Side-chain replacements in a minibinder against an RNA 2',3'-cyclic phosphodiesterase

The target was the RNA 2',3'-cyclic phosphodiesterase from Acidilobus.

Target sequence: MRAFIAVDIDRPELVSKLKELEQELESTRVRMKLVEPENFHITLRFLGEIPDSAVSDIRSGVLPKLRFKPFTLKLSGVGAFPSPNLARVIWVGIVQGFDELKSIRDQLDKLLKDTGIKYESGEEFTPHITIARLKERSNPEVAKFVLEHSSYEVGEMVVNAVRLKKSILTPRGPIYETIAEAHVE

Starting binder sequence: QEKEKLKKLLIELIKLNEKYEEKEGGPGSGSPGNMTEKEYFEYESELKKIVKKYTKKDLEKALDYLEKAVDNSGEYFMLFYDLKNIVDEKYN

Predicted structure:
């Protein structure tokens, strides 16, 4: 199965603000695929295609061993990968919670070594929430949108769960199913 | 023979996509999409090299295959649009 480990962005107030950004982004008239409201998340690690034995190892030996306290995640600012002038992916960033997310990601890397799962474990970490993927080359209107919203405040949430997600591709976009969770109080 | 040529082209495109998929953060991957401008230009250069090796007719068959994959499963979303943009620019 295709799997990743993530923090879901599922508070209704945050989802509503992200949807408002998506609606405004459509006014640029660039063809794009918007992320569905049920799919907003921050990816900590993408695992790719993994066997059922790896899923079992993560459920029993990785997620239960994560150690973190609930923390505040503040969402602010619109950005683009690879850049505003070359936008392919439009995203929302964070202004608080980076150190906590990075600590969890570093723990995941140590724990995942014991599973034998092979995944890209590069050092760079840019936590973000994808909101759109462009179907065509970007234009100055998209770059203007990104730069004008570089400090746009979305809101905040307490992070108290890290989840193993299954990704199911469909013509209407991906469906993400939570198949295991590390929850803290 | 035509079928074999299309298969060879699709293999090249899919291997290129796999090389950059984890960095690109494509649809349904769950990946963070950490691709830099340098990495994007390297990817685009490699894609253009593949395009130069094949005829317009071959490239249109590959686009048709990738479009069906996008429409049926969402697979190859960014590869399809990247290839489409390059082919359109070359022949339009």
């Amino acid at each position: 199965m295709r799997a990743f480990i993530a923090v879901d962005i599922d508070r209704p107030e945050l989802v509503s603000k992200l949807k408002e950004l998506e609606q405004e982004l459509e006014s640029t008239r660039v063809r794009m695929k918007l992320v569905e409201p049920e799919n907003f998340h921050i990816t900590l690690r993408f695992l790719g295609e993994i066997p059922d034995s790896a899923v079992s190892d993560i459920r029993s030996g990785v997620l239960p061993k994560l150690r973190f306290k609930p923390f505040t995640l503040k969402l602010s600012g619109v950005g683009a990968f690879p850049s505003p002038n070359l936008a392919r992916v439009i995203w929302v960033g964070i202004v608080q919670g980076f150190d906590e997310l990075k600590s969890i990601r570093d723990q995941l890397d140590k724990l995942l070594k014991d599973t034998g799962i092979k995944y890209e474990s590069g050092e760079e970490f840019t936590p973000h929430i994808t909101i759109a993927r462009l179907k065509e080359r970007s234009n100055p209107e998209v770059a203007k949108f990104v730069l004008e919203h570089s400090s746009y405040e979305v809101g905040e949430m307490v992070v108290n769960a890290v989840r193993l997600k299954k990704s199911i591709l469909t013509p209407r976009g991906p469906i993400y199913e939570t198949i295991a969770e590390a929850h803290v109080e | 023979q035509e079928k074999e040529k299309l298969k060879k082209l699709l293999i090249e495109l899919i291997k290129l996509n796999e090389k950059y998929e984890e960095k690109e953060g494509g649809p349904g991957s769950g990946s963070p999409g950490n691709m830099t401008e340098k990495e994007y230009f390297e990817y685009e250069s490699e894609l253009k090299k593949i395009v130069k090796k094949y005829t317009k007719k071959d490239l249109e068959k590959a686009l048709d295959y990738l479009e069906k994959a996008v429409d049926n499963s969402g697979e190859y979303f960014m590869l399809f649009y990247d290839l489409k943009n390059i082919v359109d620019e070359k022949y339009n």

Nothing was measured in the laboratory: the structures were computed, and each effect was judged from a predicted score for the interface.

Round 1. Replacing Asn85 with Tyr in the binder's fourth helix was predicted to weaken binding. Asn85 had lain just within reach of the target loop formed by Lys135, Glu136 and Arg137. The variant could not be placed reliably on the target, so its contacts offered no explanation, although a large ring may be hard to accommodate there. The starting sequence remained the working design.

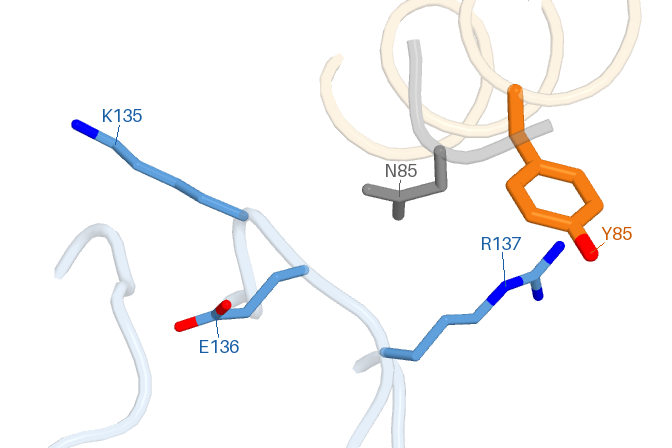
Asn85 to Tyr beside the target's Lys135, Glu136 and Arg137, with the old side chain in gray, the new one in orange and target residues in blue. Dashes in these pictures mark polar contacts in a single prediction; only those that persist from model to model count as bonds in the text.

Round 2. Ser31 to Ala, in the loop after the binder's first helix, left predicted binding about the same. The serine had only brushed the target's Thr43, and the alanine made no lasting contact. The hydroxyl apparently contributed little, and the replacement was not kept.

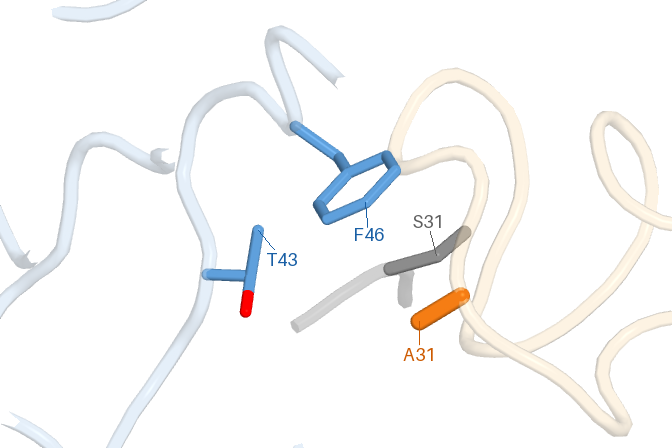
Ser31 to Ala, shown with the target's Thr43 and Phe46.

Round 3. Phe41 to Asp in the second helix, combined with Ser73 to Asn in the loop before the fourth, was expected to reduce affinity sharply. Phe41 had rested against the target's Leu86, and Ser73 had formed a backbone-to-backbone hydrogen bond with the target's Thr170. No dependable arrangement emerged for the variant. Putting a charge where a ring had covered a leucine was a plausible cause, but the two effects could not be separated. Both replacements were discarded.

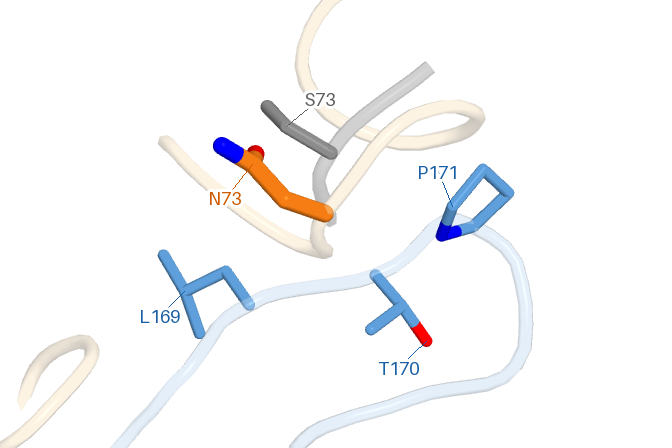
Ser73 to Asn near the target's Leu169, Thr170 and Pro171, with the variant laid onto the earlier design's pose.

Round 4. With Asp71 changed to Leu in the third helix, the binder was essentially level by the score. Both side chains merely grazed the target's Pro171, which suggested that this edge offered leucine little surface to bury. The binder's Met78 gained a contact with the target's Arg133 without evident benefit. Asp71 was retained.

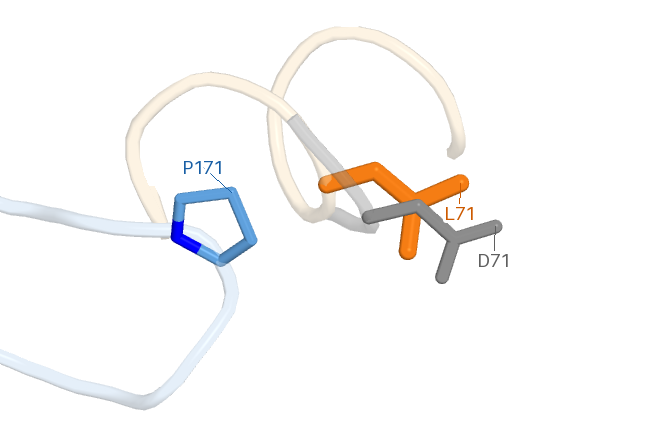
Asp71 to Leu next to the target's Pro171.

Round 5. A variant carrying Glu37 to Tyr in the second helix and Glu75 to Ala in the loop before the fourth was predicted to bind far more weakly. Glu37 had nestled against the target's Pro82, Ser83 and Leu86 and hydrogen-bonded to Ser83, whereas Glu75 had only skimmed the target's Leu169. The variant's placement was uncertain. Its fuller contacts made Glu37 the likelier source of the loss, though this pair could not establish that. Neither replacement was kept.

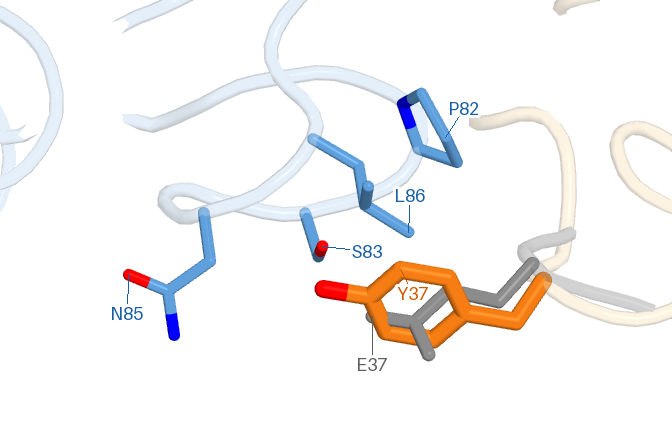
Glu37 to Tyr with the target's Pro82, Ser83, Asn85 and Leu86, the variant being laid onto the earlier design's pose.

Round 6. Glu37 to Met, made alone, was far inferior by the score, and again no reliable complex was obtained. Methionine has a reach similar to glutamate's but is a poor hydrogen-bond partner for the target's Ser83. Together with the tyrosine variant, this suggested that the site needed the carboxylate as well as nonpolar contact. Glu37 stayed.

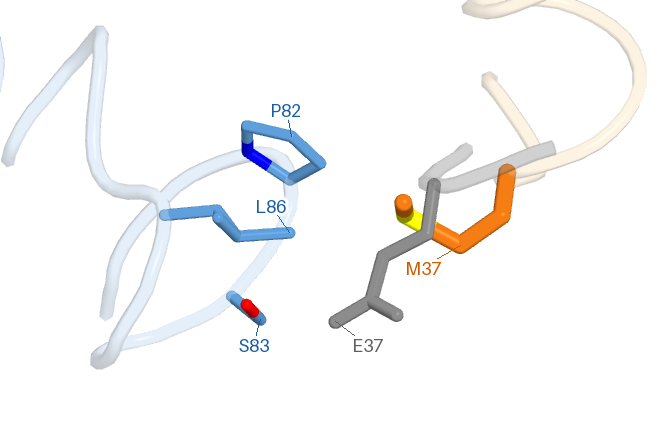
Glu37 to Met against the target's Pro82, Ser83 and Leu86.

Round 7. Changing Gly26 to Tyr, in the loop after the first helix, was predicted to strengthen binding. Glycine had made a backbone hydrogen bond to the target's Arg133. Tyrosine instead lay against the target's Arg2 and hydrogen-bonded to it, while the binder's Met78 came into contact with Arg133. Tyrosine suits arginine because it offers both a flat ring and a polar hydroxyl, which probably outweighed the lost bond. This variant became the working design.

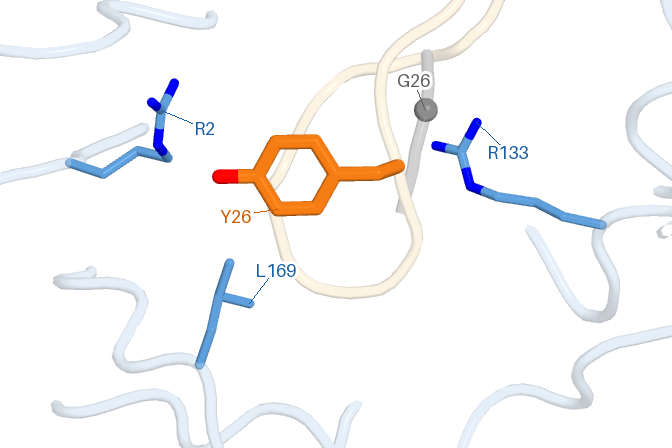
Gly26 to Tyr among the target's Arg2, Arg133 and Leu169.

Round 8. The binder with Lys61 replaced by Glu in the third helix was predicted to bind more weakly than the working design. Neither residue held a consistent contact with the target, yet the binder shifted in the modelled complex. Direct contacts did not explain the result, and the charge reversal was dropped.

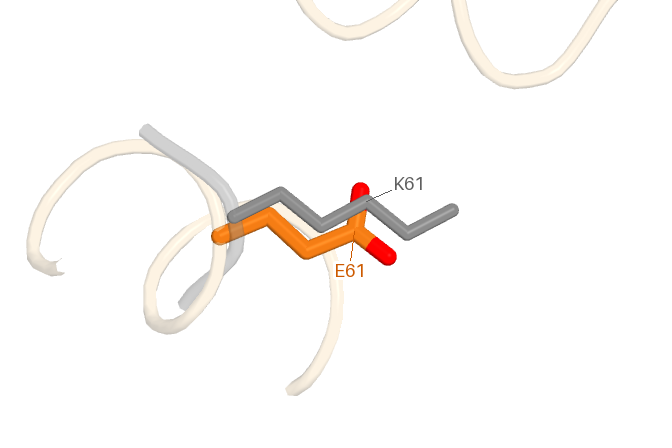
Lys61 to Glu, with no target residue near enough to be drawn.

Round 9. Met78 to Phe in the fourth helix was expected to enhance affinity. Methionine had leaned on the target's Arg88 and Arg133, and phenylalanine kept both contacts while also reaching Val89. Nearby, the binder's Tyr40 moved from the target's Pro82 to Leu86, and its Phe77 gained contact with the target's Leu134. A broad, rigid ring probably filled the space by the two arginines more completely. Phe78 joined Tyr26 in the working design.

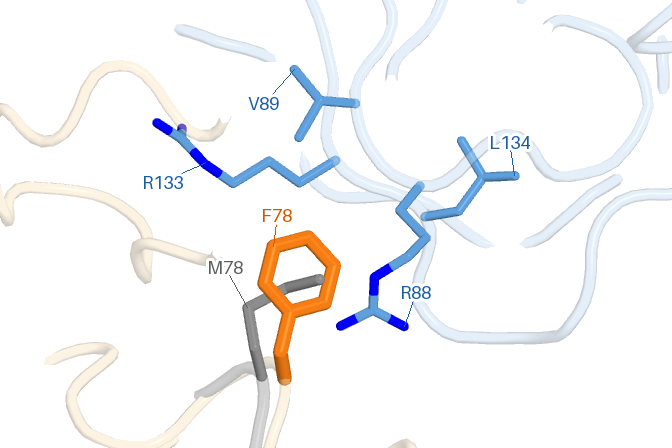
Met78 to Phe, shown with the target's Arg88, Val89, Arg133 and Leu134.

Round 10. Substituting Gln for Glu44 in the second helix was predicted to weaken binding greatly. Glu44 had formed a salt bridge with the target's Arg137, but glutamine, similar in shape and uncharged, had no persistent partner. The binder's Tyr40 regained the target's Pro82. However, the binder's Glu21, Tyr26 and Pro27 lost, respectively, contact with the target's Phe46, the hydrogen bond to Arg2 and contact with Lys33. The salt bridge therefore seemed to help position the whole binder, and Glu44 was kept.

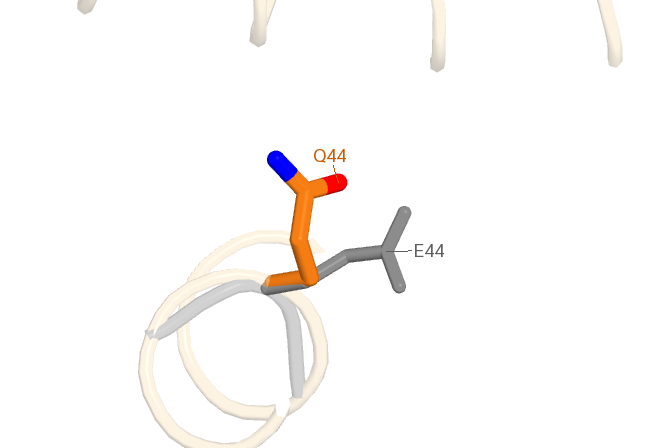
Glu44 to Gln, with the old binder laid onto the new pose and no target residue close enough to be drawn.

Round 11. Ile11 to Lys in the first helix, together with Asn85 to Tyr in the fourth, was inferior by the score. Position 11 stayed clear of the target in both forms. Tyr85 now rested on the target's Arg137, where asparagine had made only a glancing contact, but the same Glu21, Tyr26 and Pro27 interactions were lost as in round 10. Tyrosine alone had been unfavorable in round 1 and may have contributed again, although lysine could also have disturbed the binder's own packing. The pair was rejected.

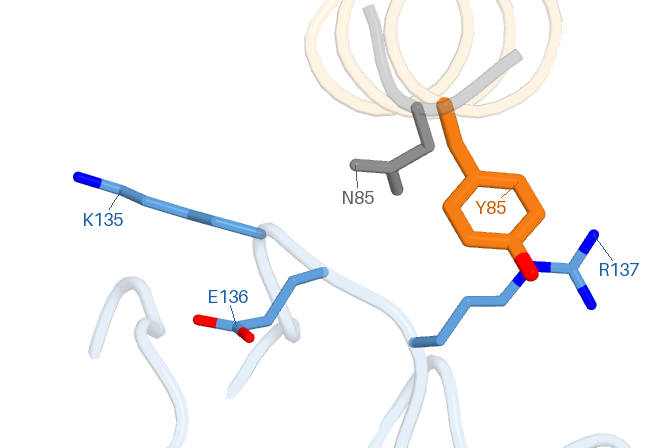
Asn85 to Tyr alongside the target's Lys135, Glu136 and Arg137.

Round 12. With Gln1 changed to Met at the N-terminus and Glu24 to Leu at the end of the first helix, the binder was predicted to bind much more tightly. Position 1 did not engage the target before or after. Glu24 had formed a salt bridge with the target's Arg88, whereas leucine only lightly met Arg88 and Val89. The contacts did not account for so large a gain. The bridge may have been dispensable because the binder's Asp82 also paired with Arg88, but neither replacement was tested alone. Both entered the working design.

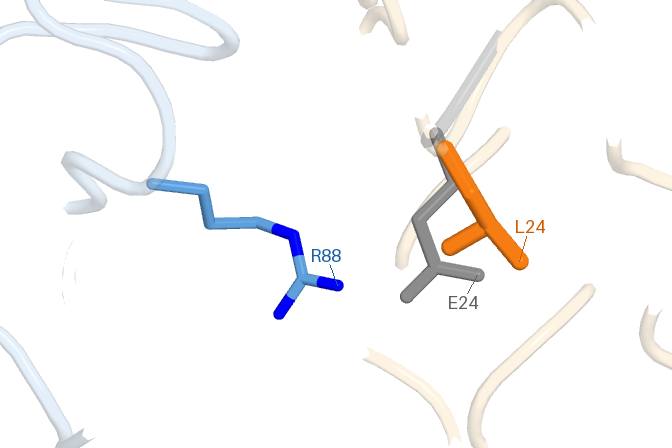
Glu24 to Leu near the target's Arg88.

Round 13. Two replacements in the first helix, Glu21 to Leu and Lys23 to Tyr, were expected to reduce affinity severely. Leu21 preserved the contact with the target's Phe46 but could not reproduce the salt bridge to Arg2. Tyr23 gave up lysine's salt bridge to the target's Glu123 and found no other partner. The binder's Gly25 also lost its backbone hydrogen bond to the target's Arg133. Removing these polar links probably explained the decline, though the share of each replacement was unknown. Neither was adopted.

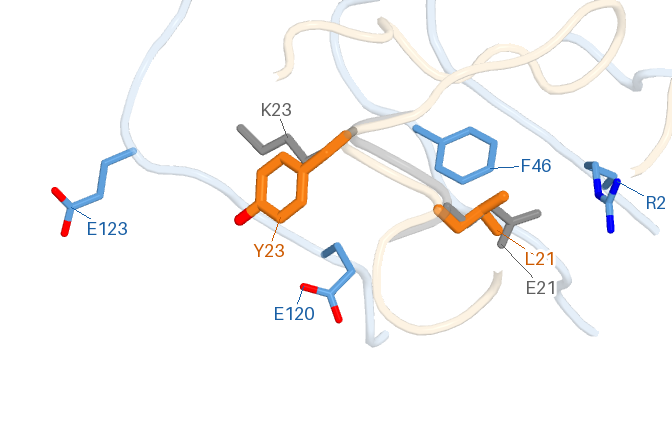
Glu21 to Leu and Lys23 to Tyr, shown with the target's Arg2, Phe46, Glu120 and Glu123.

Round 14. Tyr26 to His was predicted to weaken binding. In the working design, this loop tyrosine hydrogen-bonded to the target's Arg2 and lay against Leu169, while histidine made only faint contact with Arg2 and Arg133. As with the original glycine, the smaller residue appeared to lack the reach to engage Arg2 well. Tyr26 remained.

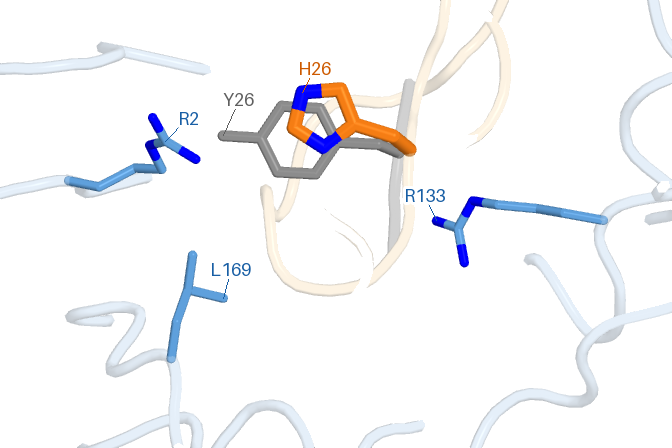
Tyr26 to His among the target's Arg2, Arg133 and Leu169.

Round 15. Reversing a charge near the end of the fourth helix, Glu89 to Arg, had no appreciable effect on predicted affinity. Glu89 had formed a salt bridge with the target's Arg137, and the new arginine made no sustained contact. The contrast with round 10 suggested that Glu44 was the more important partner of Arg137. The working design was left unchanged.

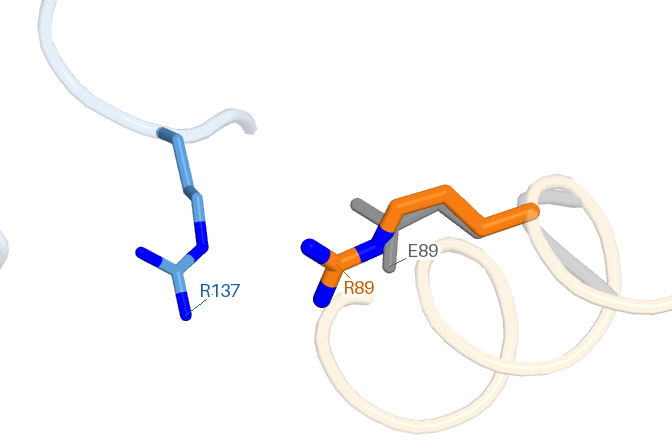
Glu89 to Arg beside the target's Arg137.

The best design overall was that of round 12, carrying Gln1 to Met, Glu24 to Leu, Gly26 to Tyr and Met78 to Phe. It was far superior to the starting binder by the score, and its interface was modelled with confidence.

Final binder sequence: MEKEKLKKLLIELIKLNEKYEEKLGYPGSGSPGNMTEKEYFEYESELKKIVKKYTKKDLEKALDYLEKAVDNSGEYFFLFYDLKNIVDEKYN

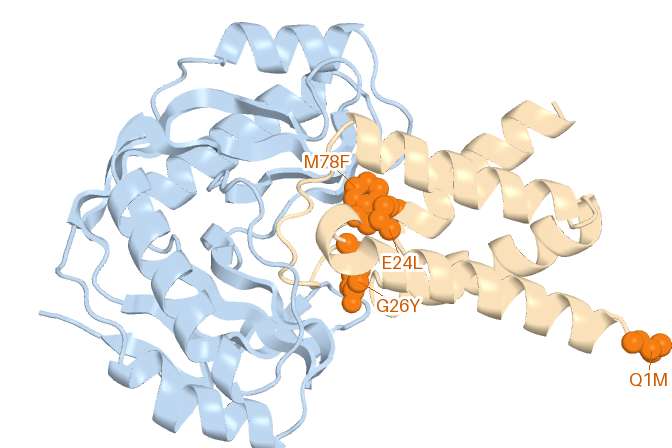
The whole final complex, with the target in pale blue, the binder in pale orange and the side chains that differ from the start as orange spheres.

Against this arginine-rich surface, the predictions favored a mixture of aromatic rings and well-placed carboxylates. The binder's Tyr26 suited the target's Arg2 and Leu169, and its Phe78 suited Arg88, Val89 and Arg133. Glutamate was preferred at binder position 37, facing the target's Ser83, and at 44, facing Arg137. Paired replacements gave less direct support for keeping the binder's Glu21 and Lys23, opposite the target's Arg2 and Glu123, its Phe41 on Leu86, and its Ser73.

The predictions argued against removing the charge at binder positions 37 or 44, shrinking Tyr26, placing tyrosine at 85 or changing Lys61 to Glu. Positions 31, 71 and 89 tolerated the replacements tried. Salt bridges were not equally valuable: the one from Glu89 could be spared, and the design with the tightest predicted binding had given up the one from Glu24, carrying Leu24 together with Met1.